# Designing a minibinder against the thioesterase YigI

The starting design is a 64-residue minibinder with three helices, modelled against the medium/long-chain acyl-CoA thioesterase YigI from Acidobacteriota. All structures and binding outcomes here come from computational prediction, not experiment.

Target sequence: MPFEHKLNLRVARKHSDGVTVHFALRPEYLNLTGVLHGGVTASIADEAAWHAIENRFGYGARKSTTTEMKVNYLRPIGGKKVIARAYLLRAGATLCVSRVDIYDDRKNLSAIAIVTYMLL

Starting binder: QSFFDSDADFLEALRELEEKIANGNLTPEEIVEEFDRFVQEAAEDSDFFGPRYGSEDDDDLLFQ

Modelled complex:
Amino acid sequence: MPFEHKLNLRVARKHSDGVTVHFALRPEYLNLTGVLHGGVTASIADEAAWHAIENRFGYGARKSTTTEMKVNYLRPIGGKKVIARAYLLRAGATLCVSRVDIYDDRKNLSAIAIVTYMLL
Amino acid sequence: QSFFDSDADFLEALRELEEKIANGNLTPEEIVEEFDRFVQEAAEDSDFFGPRYGSEDDDDLLFQ
């Protein structure tokens, strides 16, 4: 099963500048205190940024790959879902750079990521 | 006319922001403010739409 299917992810809205993605949390993604593992947060950010790129160019129109990602963890994430708002900040000749704002299910901004993709 | 005329210019500005966050002992709120400022500057100088932090219309739609 592809990893993106295990994330239980839905593109909830497409915007002119990116996408909004909803992600249902599974118990195996949480530690013993109910906090989302930071690696899963990073995976959500990466997937949301990819959707922002695909939305901009058309799904399947350009190959791309992640080259760099930085996640600023602002607040522990718990609960039952995460909302990721991805903004495509730059679609240059060879690079796409996105900001991804990650909210918990109480609307708290809980992480901000910058994700860089290379256009192939 | 874009403030970021090349990928190299954009990446340089971004690295400066990241260094400020890494070195500045910033609170979470201050980190958010730095990202918002960076995106506002990019949006004002280009056709990109930056995040509308605090926009009630976009915020309401995000959670539906």
């Amino acid at each position: 099963m592809p990893f993106e299917h295990k994330l239980n992810l839905r593109v909830a809205r497409k915007h002119s500048d990116g996408v909004t993605v909803h992600f249902a949390l599974r118990p195996e993604y949480l530690n013993l205190t109910g906090v989302l593992h930071g690696g899963v947060t990073a995976s959500i950010a990466d997937e949301a940024a990819w959707h922002a790129i695909e939305n901009r160019f058309g799904y399947g129109a350009r190959k791309s790959t992640t080259t760099e990602m930085k996640v600023n963890y602002l607040r522990p994430i718990g609960g039952k879902k995460v909302i990721a708002r991805a903004y495509l900040l730059r679609a240059g000749a060879t690079l796409c750079v996105s900001r991804v704002d990650i909210y918990d299910d109480r609307k708290n901004l809980s992480a901000i990521a910058i994700v860089t993709y290379m256009l192939l | 006319q874009s403030f970021f005329d090349s990928d190299a210019d954009f990446l340089e500005a971004l690295r400066e922001l990241e260094e400020k966050i890494a070195n500045g002992n910033l609170t979470p709120e201050e980190i958010v403010e730095e990202f918002d400022r960076f995106v506002q500057e990019a949006a004002e100088d280009s056709d990109f739409f930056g995040p509308r932090y605090g926009s009630e219309d976009d915020d309401d739609l995000l959670f539906q």

Binder helices 1 and 2 lie across the target's strands, covering the hydrophobic L89, L95, V97, I112 and I114. Binder D7 and D36 form salt bridges with target R90 and R99. A long loop leads to helix 3, which sits by target R13, R85 and Y103. Each round mutates the current lead, the best design so far, and is compared with it.

## Round 1: F35Y

F35Y, in helix 2, outperforms the starting design in silico and becomes the current lead. Tyrosine keeps phenylalanine's contacts with target N72, I112 and I114 and adds a hydrogen bond to N72. Its hydroxyl probably suits this polar edge of a hydrophobic patch.

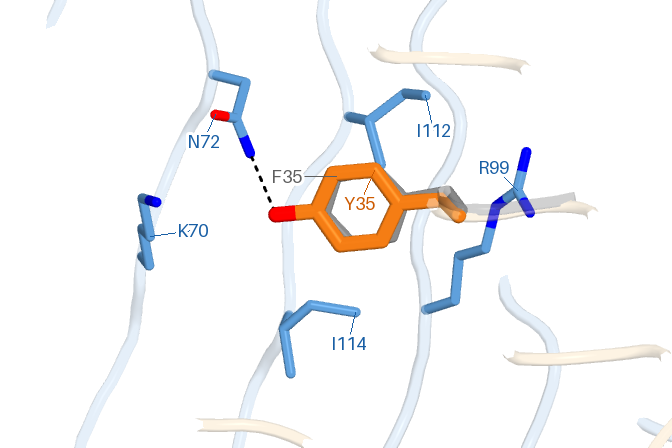
F35Y (old side chain gray, new orange) with target N72, I112 and I114 in blue. Here and below, any dashes link polar atoms that lie close in one sampled model; a bond that most other predictions lack is treated as absent in the text.

## Round 2: D47G and L62I

With D47G in the long loop and L62I in helix 3, predicted affinity is about unchanged, and neither is kept. Glycine gives up a salt bridge to target R90, and isoleucine loses leucine's contacts with target T20, R85 and Y103. Why these losses cost so little is unclear.

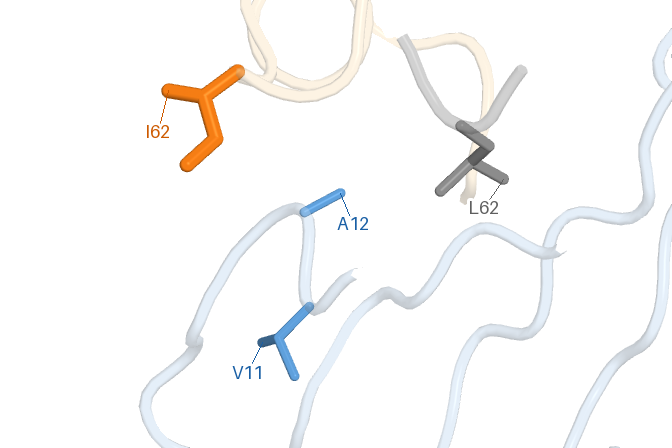
L62I near target V11 and A12, with the old binder laid onto the new pose.

## Round 3: D36E

D36E, in helix 2, underperforms in silico and is dropped. Aspartate forms a salt bridge with target R99, whereas the glutamate variant cannot be placed reliably on the target. The charge is the same, so the extra length may be the problem.

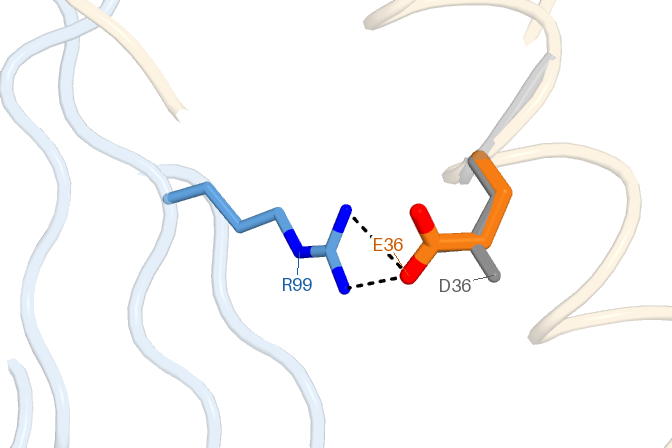
D36E with target R99.

## Round 4: V39S

Predicted affinity rises with V39S in helix 2, giving a new lead. Valine touches target L89; serine instead hydrogen-bonds to target R99, while binder F38 comes against L89. The design seems to gain a polar partner for the arginine while keeping the leucine covered.

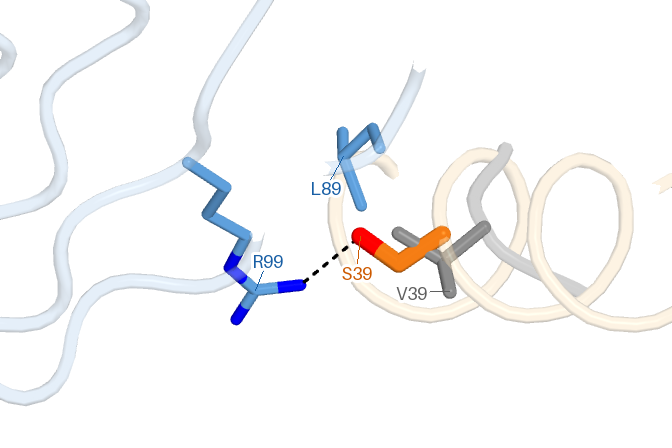
V39S with target L89 and R99.

## Round 5: S46M

S46M, in the long loop, outperforms the lead in silico and is carried forward. Serine has no lasting contact, but methionine reaches target L88, L89, R90 and A91. Its long, flexible side chain plausibly buries surface that serine leaves open.

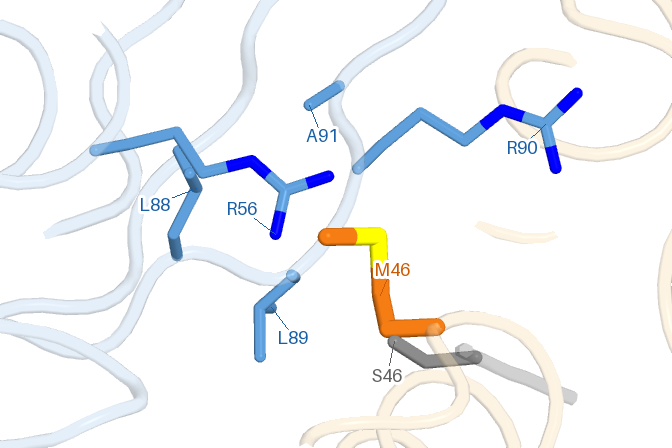
S46M with target L88, L89, R90 and A91.

## Round 6: S2K and E18Q

S2K near the N-terminus and E18Q in helix 1 together raise predicted affinity, and both are kept. Neither residue at position 2 engages the target. Glutamine keeps glutamate's contact with target K70 and removes a negative charge near target E68. Less repulsion is a plausible cause, though neither mutation is tested alone.

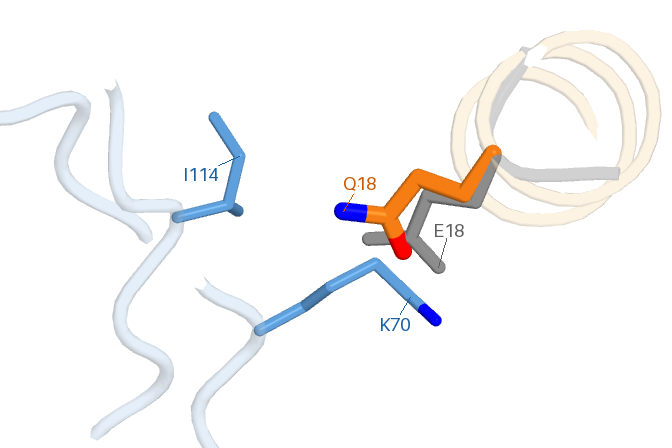
E18Q with target K70 and I114.

## Round 7: F10I and D57T

Predicted affinity falls sharply with F10I in helix 1 and D57T in the long loop, so the lead stands. Phenylalanine spans target L89, R90 and V97; isoleucine misses L89, and binder F4 and S6 lose their backbone hydrogen bonds to R90. Position 57 makes no steady contact either way, making the lost ring the likelier cause.

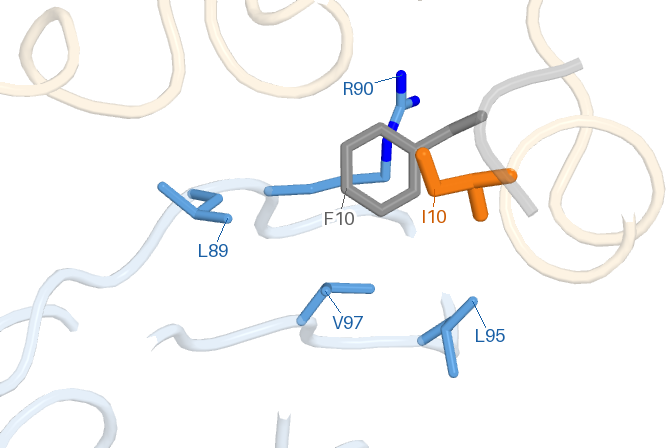
F10I with target L89, R90 and V97.

## Round 8: V32A

V32A, in helix 2, performs about like the lead in silico and is not adopted. Valine rests against target L109 and I112, which alanine only grazes. That packing apparently contributes little.

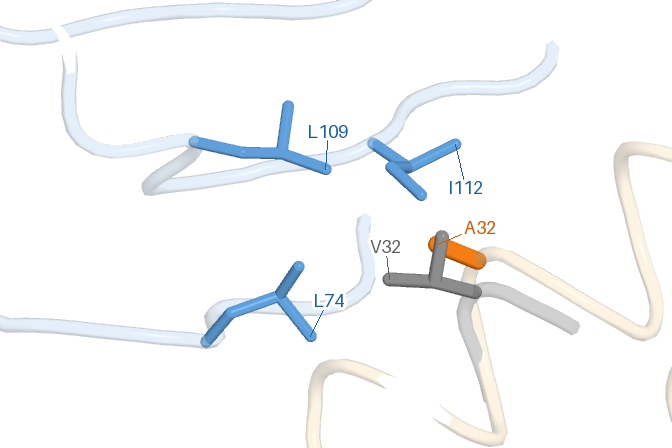
V32A with target L109 and I112.

## Round 9: L14F

L14F, in helix 1, underperforms by a wide margin in silico and is discarded. Both side chains touch target I114, but binder F10 and F38 now lose target L89. The larger ring may crowd its neighbours out of position.

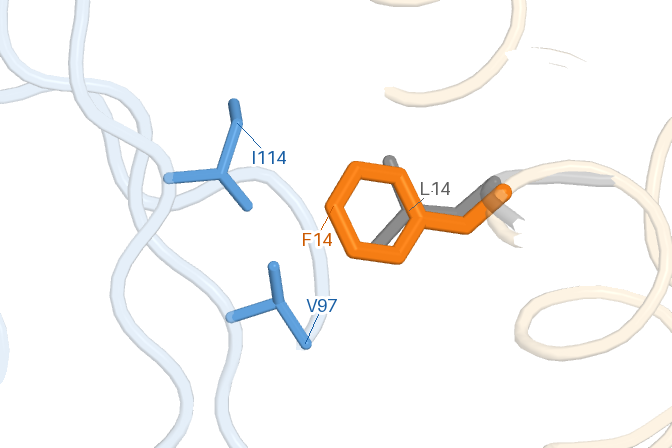
L14F with target V97 and I114.

## Round 10: D7S and L61A

With D7S in helix 1 and L61A in helix 3, predicted affinity falls, and both are dropped. Serine replaces the salt bridge to target R90 with a hydrogen bond and loses target L95. Alanine sits against target R13, which leucine only brushes. The lost charge pair is the more natural explanation, but it is not isolated.

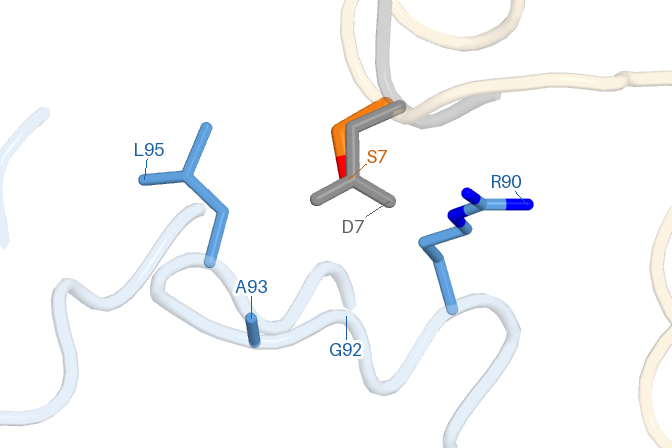
D7S with target R90 and L95.

## Round 11: D57W

D57W, in the long loop, leaves predicted affinity about level, and the lead stays. Aspartate has no steady partner, and even tryptophan only skims target H15. This tolerance supports F10I as the cause of the fall in round 7.

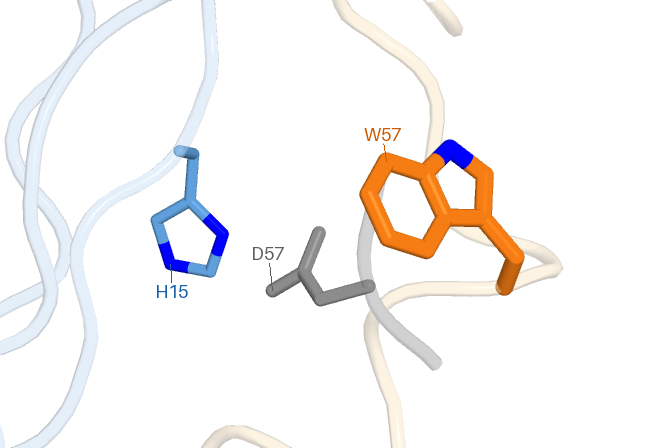
D57W near target H15, with the old binder laid onto the new pose.

## Round 12: F10V and A42T

F10V in helix 1 and A42T in helix 2 together underperform heavily in silico and are rejected. Valine retains target R90 but loses L89 and V97; threonine adds V97 to alanine's contact with L89. The binder shifts, pulling its P28 and I31 off target L74. Again, a smaller residue 10 accompanies a large fall, although A42T may contribute.

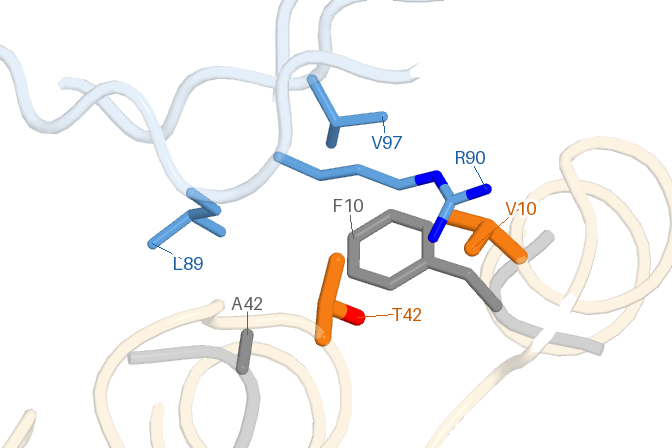
F10V and A42T with target L89, R90 and V97.

## Round 13: I21N and V32L

Predicted affinity falls with I21N in helix 1 and V32L in helix 2, so neither is kept. Asparagine loses isoleucine's faint contact with target N72, while leucine touches target L109 and I112 as valine does. These small differences do not explain the result.

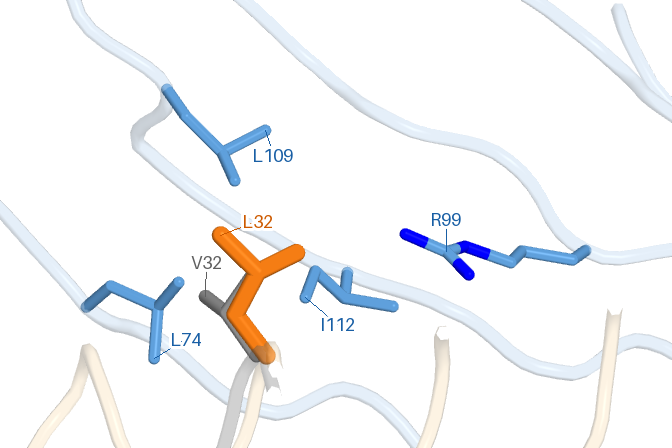
V32L with target L109 and I112.

## Round 14: F38E and D57I

F38E in helix 2 with D57I in the long loop underperforms severely in silico, and the lead is retained. Phenylalanine covers target L89 in the lead and D57 has no stable contact, but the variant has no dependable binding mode. Since position 57 tolerates tryptophan, placing a charge beside L89 is the likelier cause.

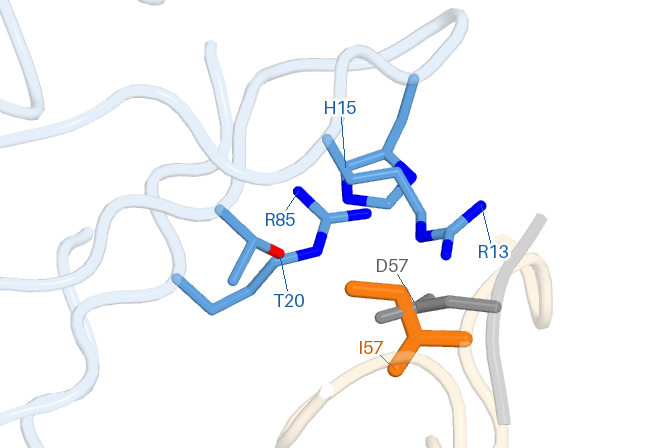
D57I with target R13, H15, T20 and R85.

## Round 15: F49E and L62I

F49E in the long loop and L62I in helix 3 outperform the lead in silico, and both carry forward. Position 49 keeps its backbone hydrogen bond to target S16. Isoleucine retains target R85 but loses T20 and H22, while binder S39 gains target L89 and binder F48 gains target R56. L62I brings no gain alongside D47G in round 2, hinting at a role for F49E, but the credit is unresolved.

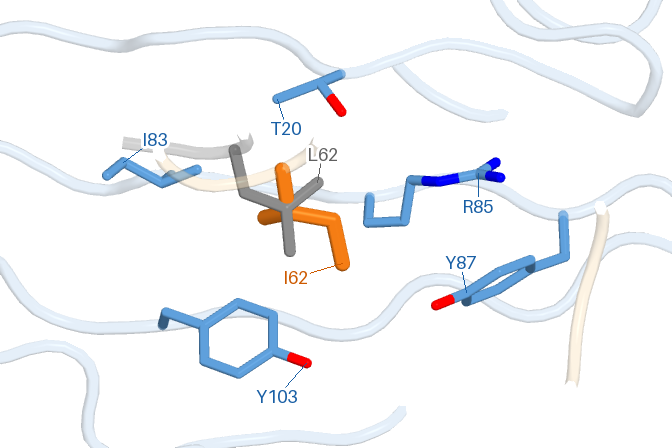
L62I with target T20, R85 and Y103.

## Round 16: S39T

Predicted affinity holds roughly steady with S39T in helix 2, which is not adopted. Like serine, threonine touches target L89 and hydrogen-bonds to target R99. Threonine is shaped like the original valine, which suggests the hydroxyl explains the gain in round 4.

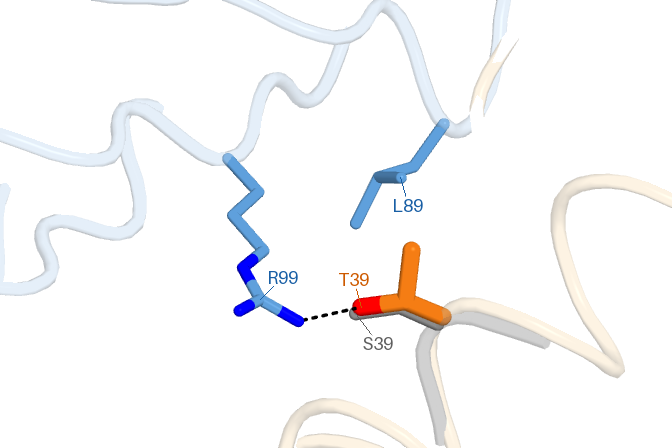
S39T with target L89 and R99.

## Round 17: F48L

F48L, in the long loop, roughly matches the lead in silico and is set aside. Phenylalanine touches target S16, D17, R56 and L88, whereas leucine keeps only D17. Binder M46 gains target L88 and A91, perhaps compensating.

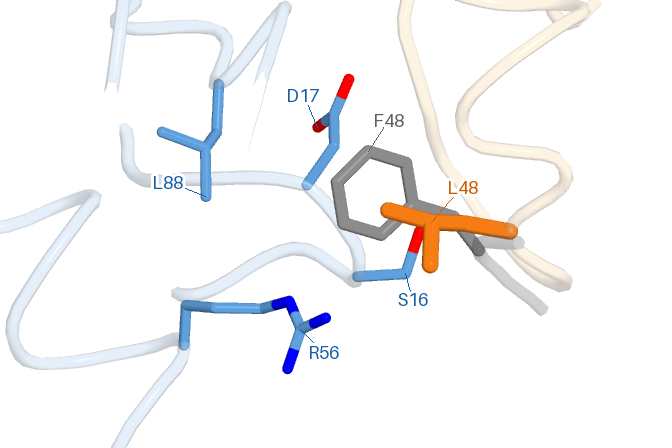
F48L with target S16, D17, R56 and L88.

## Round 18: I21V

I21V, in helix 1, makes little difference to predicted affinity, and the lead remains. Both side chains only brush target N72, so the missing carbon probably removes little from the interface.

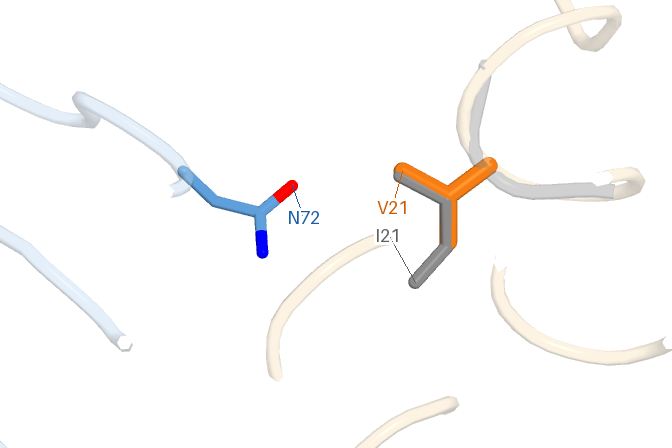
I21V with target N72.

## Round 19: D36N

D36N, in helix 2, performs on a par with the lead in silico and is not kept. The salt bridge to target R99 becomes a hydrogen bond. Taken with D36E, this suggests that length matters more here than charge.

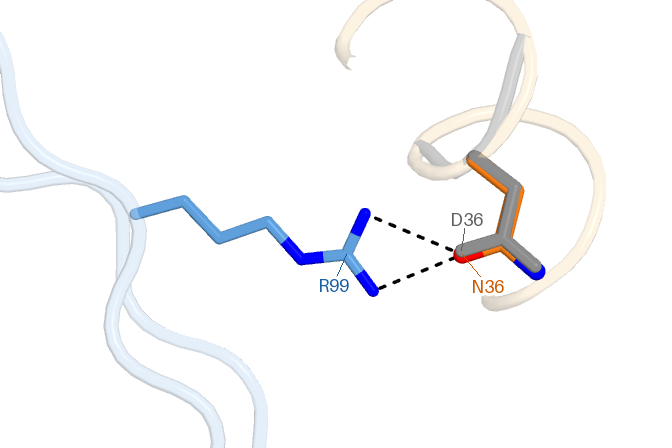
D36N with target R99.

## The final design

The best design is the lead from round 15, carrying S2K, E18Q, F35Y, V39S, S46M, F49E and L62I. It far outperforms the start in silico, and its interface is predicted with confidence.

Final binder: QKFFDSDADFLEALRELQEKIANGNLTPEEIVEEYDRFSQEAAEDMDFEGPRYGSEDDDDLIFQ

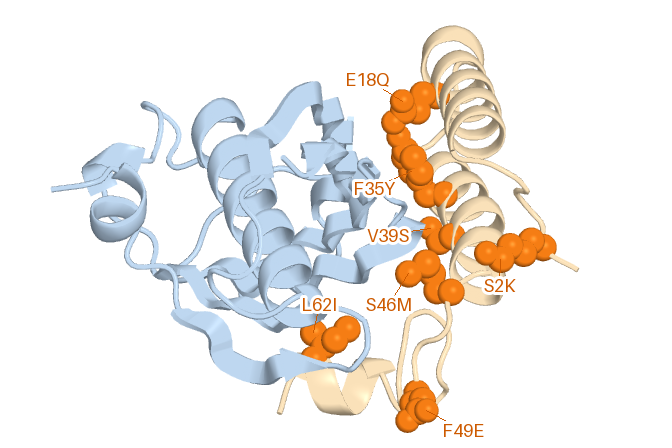
The final complex, with the target pale blue, the binder pale orange and mutated side chains as orange spheres.

## What this target wants

The predictions favor hydrophobic cover for the target's strands around L89, V97 and I114: phenylalanine at binder position 10, leucine at 14 and methionine at 46. Phenylalanine at 38 also seems worth keeping, although its contact with L89 is not seen in the final model.

Beside that patch, they favor well-fitted polar groups: tyrosine at binder 35 for target N72, serine or threonine at 39 and aspartate or asparagine at 36 for target R99, and probably aspartate at 7 for target R90. Glutamine at 18 and glutamate at 49 are favored only as parts of paired mutations. Binder positions 21, 32 and 48 accept smaller hydrophobic residues, and 57 accepts tryptophan.

The models argue against a bulky ring at binder 14 and glutamate at 36. On the weaker evidence of paired mutations, they also discourage shrinking residue 10, removing the charge at 7 or adding one at 38.